# Side-chain swaps in an antibody against a Megasphaera glycosyltransferase

The target is a glycosyltransferase family 2 protein from Megasphaera.

Target sequence, possibly a single domain: MNSIELSVITPAYNAGKTIGCCLDSLLQSVQQAPVESICVDDGSKDDTWDILQSYSKKYDCLRVFHKENGGVGSARSLGLSQANGNYVA

Starting antibody Fv, with heavy and light chains each numbered sequentially: VH: QVQLQQPGAELVRPGASVKLSCKASGYTFTNSFMNWFKQRPDQGLEWIGRIYIAIDYIHYNQKFKDKAILTVDRSSSTAYMQLSSLTSEDSAVYYCTRINPWSETAYAFDYWGQGTSVTVSS VL: DVVMTQTPLSLPVSLGDQASISCRSSQTLLDDDGNNELHWYLQKPGQSPKLLIYKASNRFSGVPDRFSGSGSGTDFTLKISRVEAEDLGVYFCSQDLGKEATFGGGTKLEIK

The predicted pose of the binder on its target:
């Protein structure tokens, strides 16, 4: 199994109106590369988590996680702990 | 010019189903939400649900979860809402309207169809 | 659910009058980006709603400058500086914070 070179970590909080636009662009650009995308929902109160789950079912390169709200740093830390890439961004 | 085209009227019998259409033109259909509303005479607007077309993500108002089914046909840029088990309470004008998250209006409903008047009569 | 309450329910005016319509929400509509997700629509008789004001104070394309919106958080106002015959109809406020949309009950602007 060739390894993932890059893990891209994206924290999200109450981003339901914009996360689709963001992921549509990102996932097109990384689908053909040794890149995983990791999105961490930081306890959103809107549809953010539900939309992320719908995306992860469609895109194998996207992994999604959910936690109680704790701020961007805590969301990045969870994403980092889940990353499989040689490098992280 | 953004347009949302809906049929003007549907006459249906109680207990039947109806599938309402909303044909979009003048914008990128897949990068948007399509929303549906119900309006009975002299009443406000009730939100039925929305579909984010790129991934078929649907959020229903709980009141309508067992009444409405939202679907899309991307090849014809057409959104559909099927209403089931129709009663006189379902007689209303039904609107489609969009949210374009790429525009400055974001989560406002900037363009509306002209509405389909559904009449449920025996 | 976010409840939207409009006052008054009916607003009779003479042409040329100022008009003011209030909208109150049960929760703050200020989102994390600093925008108030409160929008105003006009539904003329026999027509679909038309967007007038988005994000509390921004006029949509083609809306005359006699329409202005103001307010923040839970209390919002739509003002018409000089009412014209084409302004008659039902005005709605709405909210959508990315979960469910709700509309106010409407305010009918009509001639005395």

Nothing here is measured in a laboratory: every structure and outcome is a computed prediction.

## Step 1: light D96N

Problem: What happens when this CDR-L3 aspartate becomes asparagine?

Solution: The design is predicted to bind far more tightly and becomes the current lead. Light D96 has no steady target contact, whereas the backbone of N96 hydrogen-bonds to target K17. Heavy R50 gains a salt bridge to target D47, and heavy N31 a hydrogen bond to target D24, while heavy A54 and H59 lose contacts. The benefit may come from this wider resettling.

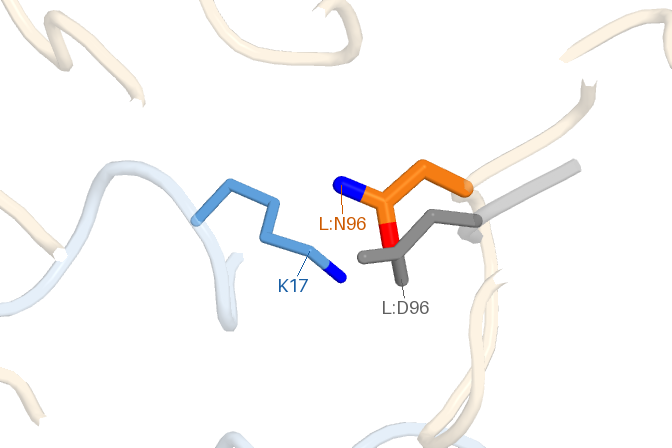
Light D96N, with the old side chain gray, the new one orange and target K17 blue. The close-ups each come from a single predicted structure, whose polar contacts are dashed; the text follows the consensus of the predictions, so the two can differ.

## Step 2: heavy R50Y

Problem: How does tyrosine compare with arginine in CDR-H2?

Solution: The variant is predicted to bind more weakly, so arginine stays. The salt bridge to target D47 becomes a hydrogen bond. Pairing with that acid seems to outweigh the cost of a positive charge near target K17.

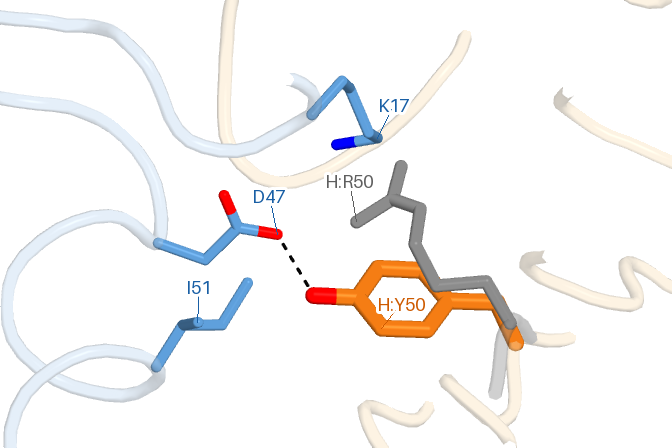
Heavy R50Y beside target K17, D47 and I51.

## Step 3: heavy Y57E

Problem: What follows when glutamate replaces this CDR-H2 tyrosine?

Solution: Predicted binding is far weaker, and the swap is dropped. The tyrosine hydrogen-bonds to target D47 and rests against D47, D50 and I51. The variant cannot be placed reliably, but losing the ring and adding an acid beside acids probably both hurt.

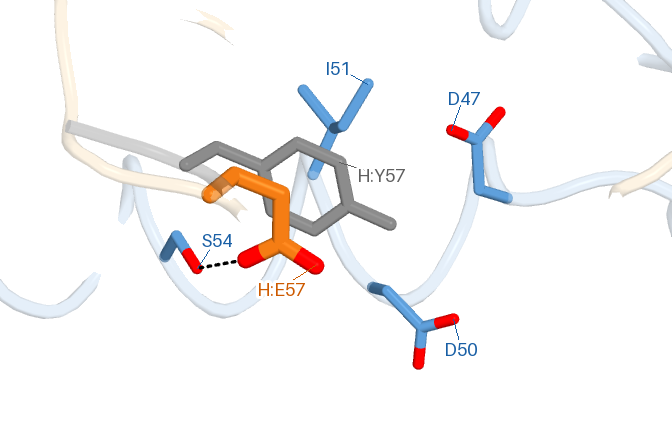
Heavy Y57E with target D47, D50, I51 and S54.

## Step 4: heavy Y107N

Problem: What does trading this CDR-H3 tyrosine for asparagine do?

Solution: Predicted binding is about the same, and the current lead stands. Tyrosine lies against target K17, which asparagine only grazes, so that packing appears to contribute little.

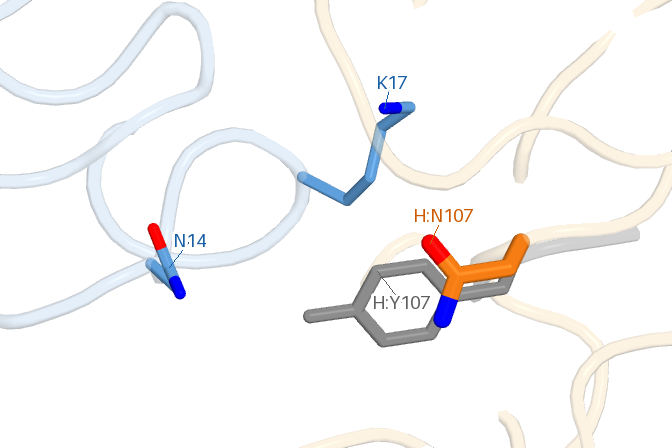
Heavy Y107N near target N14 and K17.

## Step 5: heavy Y52D

Problem: How does aspartate fare in place of this CDR-H2 tyrosine?

Solution: The design is predicted to bind far more weakly and is set aside. The tyrosine sits against target G20 and D24, hydrogen-bonding to D24 and the C21 backbone. No dependable complex emerges with aspartate, which is plausibly too short and repelled by D24.

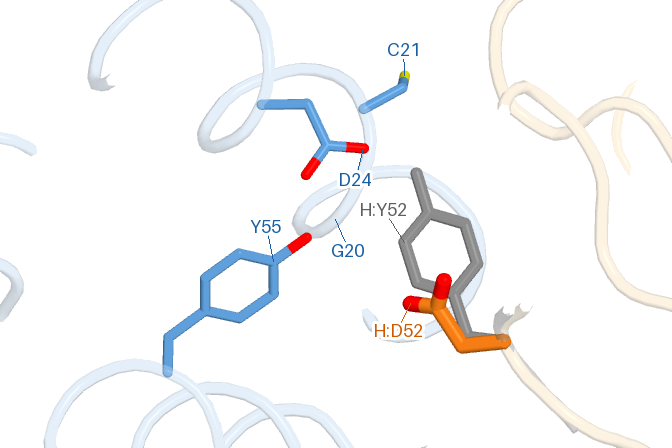
Heavy Y52D, overlaid on the earlier design's pose, with target G20, C21, D24 and Y55.

## Step 6: heavy Y57N and H59R

Problem: What if asparagine and arginine enter CDR-H2 together?

Solution: Much weaker binding is predicted, so neither is kept. Heavy H59 only brushes target D47, while heavy Y57 covers target D47, D50 and I51. The variant's placement is uncertain. Losing the ring is a likely cause, as in step 3, but the swaps cannot be separated.

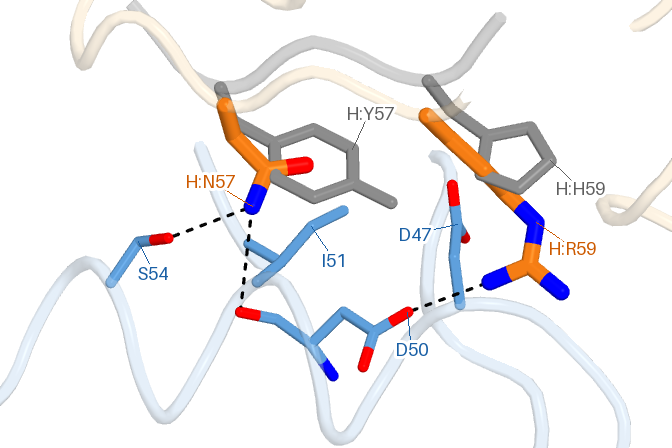
Heavy Y57N and H59R with target D47, D50, I51 and S54.

## Step 7: heavy R50M

Problem: Methionine is long like arginine, but uncharged. How does it do in CDR-H2?

Solution: This variant is predicted to bind more weakly, and arginine remains. Methionine scarcely reaches target D47, so the salt bridge disappears, and light N96 loses its bond to target K17. As with tyrosine, the missing positive charge probably matters.

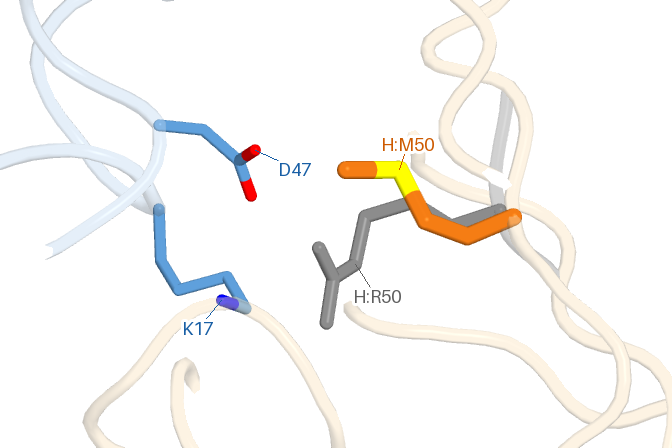
Heavy R50M beside target K17 and D47.

## Step 8: heavy F33M

Problem: What comes of changing this CDR-H1 phenylalanine to methionine?

Solution: Predicted binding weakens sharply, and the swap is discarded. The ring leans on target K17, while the variant has no trustworthy placement. A flat, rigid surface may support the lysine's hydrocarbon stem better than a flexible chain does.

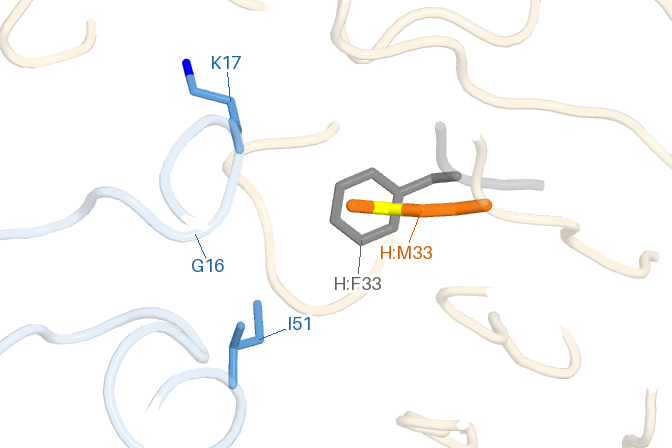
Heavy F33M with target G16, K17 and I51.

## Step 9: heavy P101G

Problem: What happens when this CDR-H3 proline gives way to glycine?

Solution: The design is predicted to bind more tightly and becomes the current lead. Proline presses against target C21, whereas glycine only skims K17, T18 and C21. Meanwhile, heavy N31 settles against target D24 and heavy W102 against target S25. A smaller, more flexible residue may let its neighbours fit better.

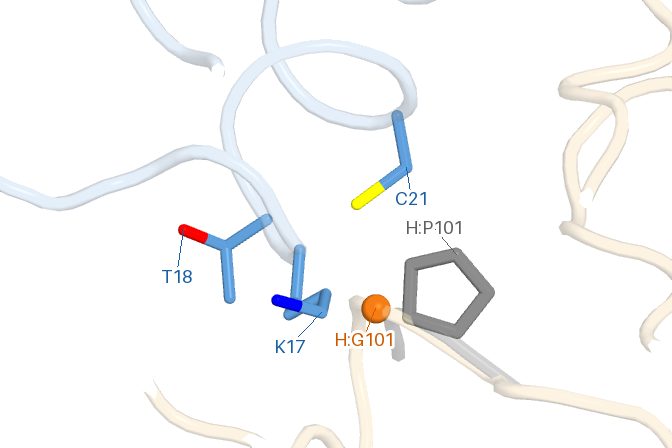
Heavy P101G near target K17, T18 and C21.

## Step 10: heavy N31K

Problem: How does lysine compare with this CDR-H1 asparagine?

Solution: Binding is predicted to be weaker, so asparagine stays. It touches and hydrogen-bonds to target D24, which lysine hardly contacts despite its opposite charge. Heavy Y52 also loses its bond to the target C21 backbone. The longer side chain may fit poorly here.

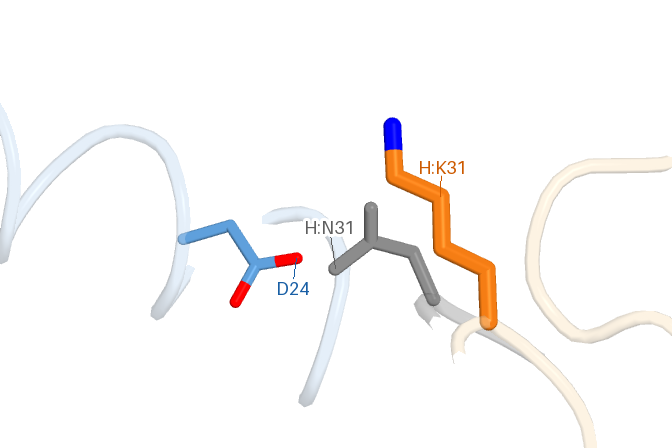
Heavy N31K beside target D24.

## Step 11: heavy R50K and light K99Y

Problem: What results from pairing lysine in CDR-H2 with tyrosine in CDR-L3?

Solution: The design is predicted to bind more tightly, and both swaps join the current lead. Heavy K50 preserves the salt bridge to target D47, still near target K17. Light Y99 keeps lysine's packing against target D46 and D47, trades a salt bridge to D50 for packing and a hydrogen bond, and bonds to the D46 backbone. That broader contact may help, though neither swap is tested alone.

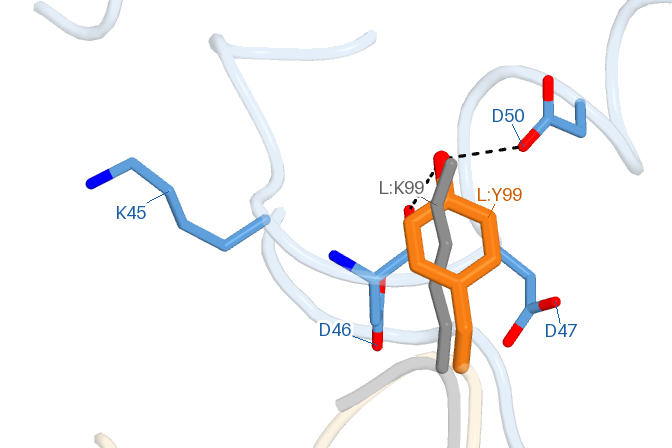
Light K99Y with target K45, D46, D47 and D50.

## Step 12: light N96T

Problem: What does threonine do in place of this CDR-L3 asparagine?

Solution: Far weaker binding is predicted, and asparagine is retained. The backbone hydrogen bond to target K17 survives, but packing against K17 is lost. Both residues are neutral, so shape probably matters, although this small contact change does not fully explain the large effect.

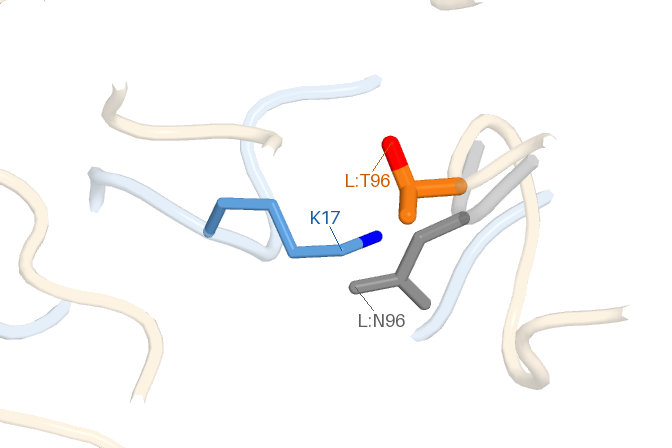
Light N96T beside target K17.

## Step 13: heavy I55D and G101R

Problem: What if CDR-H2 gains an aspartate and CDR-H3 an arginine?

Solution: The variant is predicted to bind far more weakly, and both swaps are dropped. Heavy I55 rests against target Y55, and heavy G101 lies at the fringe of target K17, T18 and C21. With no reliable arrangement for the variant, lost hydrophobic packing, crowding by arginine or both could be responsible.

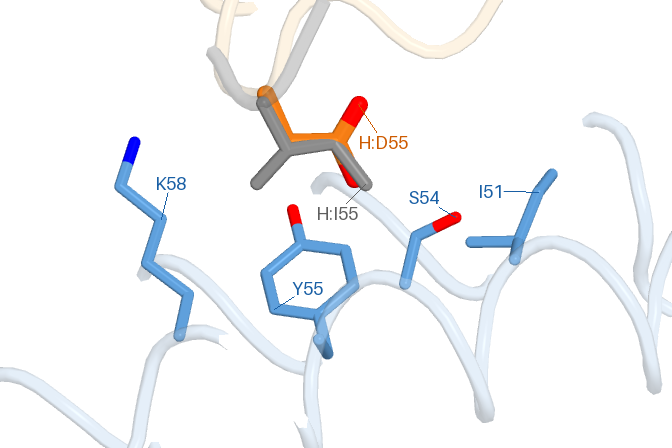
Heavy I55D, overlaid on the earlier design's pose, with target I51, S54, Y55 and K58.

## Step 14: heavy N31A and W102G

Problem: What follows from trimming these CDR-H1 and CDR-H3 residues to alanine and glycine?

Solution: Predicted binding is essentially unchanged, so the current lead stays. Asparagine's hydrogen bond to target D24 and tryptophan's packing against target C21 fade to faint contacts. They may be dispensable, or offset by heavy F33 newly meeting target I51.

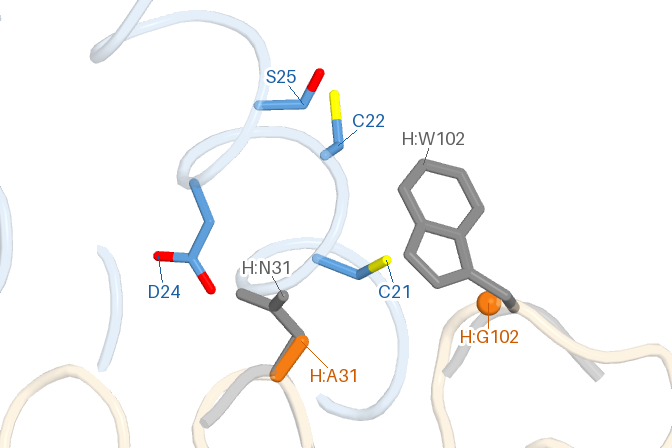
Heavy N31A and W102G with target C21, C22, D24 and S25.

## Step 15: heavy Y52T

Problem: Threonine, like tyrosine, carries a hydroxyl. How does it fare here in CDR-H2?

Solution: The design is predicted to bind much more weakly, and tyrosine stays. Tyrosine lies against target G20 and bonds to D24 and the C21 backbone, while the variant's contacts are uncertain. Together with step 5, this suggests the ring's size and reach matter.

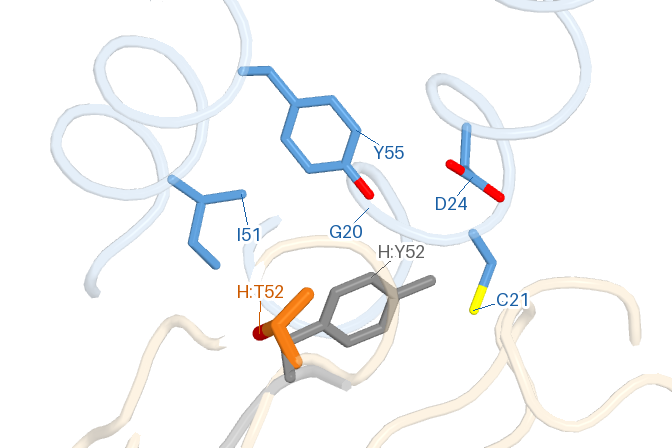
Heavy Y52T with target G20, C21, D24, I51 and Y55.

## What this target wants from a binder

The best design carries heavy R50K and P101G with light D96N and K99Y, and is predicted to bind far more tightly than the start.

Final sequence: VH: QVQLQQPGAELVRPGASVKLSCKASGYTFTNSFMNWFKQRPDQGLEWIGKIYIAIDYIHYNQKFKDKAILTVDRSSSTAYMQLSSLTSEDSAVYYCTRINGWSETAYAFDYWGQGTSVTVSS VL: DVVMTQTPLSLPVSLGDQASISCRSSQTLLDDDGNNELHWYLQKPGQSPKLLIYKASNRFSGVPDRFSGSGSGTDFTLKISRVEAEDLGVYFCSQNLGYEATFGGGTKLEIK

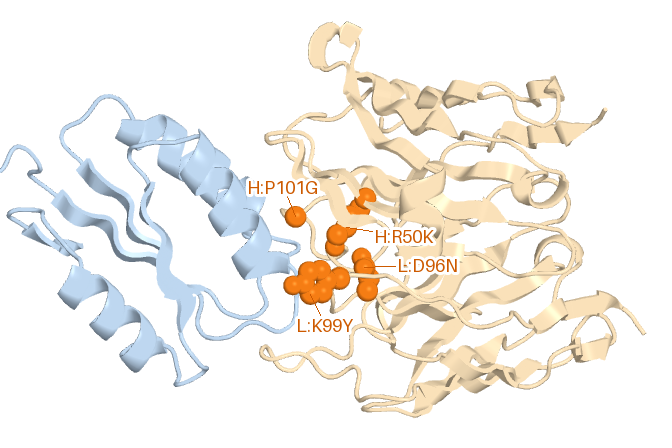
The final complex, with the target pale blue, the binder pale orange and side chains that differ from the start as orange spheres.

The predictions favor aromatic residues at the heart of the interface: heavy Y52 on the target helix bearing G20, C21 and D24, heavy Y57 on the helix bearing D47, D50 and I51, and heavy F33 against target K17. Beside K17, they also prefer asparagine at light 96 to aspartate or threonine.

At the target's acidic D46, D47 and D50 patch, they favor a positive residue at heavy 50, with the best result pairing lysine there with light Y99. Glycine is preferred to proline at heavy 101. Heavy Y107 tolerates a smaller residue, as do heavy N31 and W102 when changed together.

The predictions argue against removing the rings at heavy 33, 52 or 57, neutralizing heavy 50, placing lysine at heavy 31, or combining aspartate at heavy 55 with arginine at heavy 101.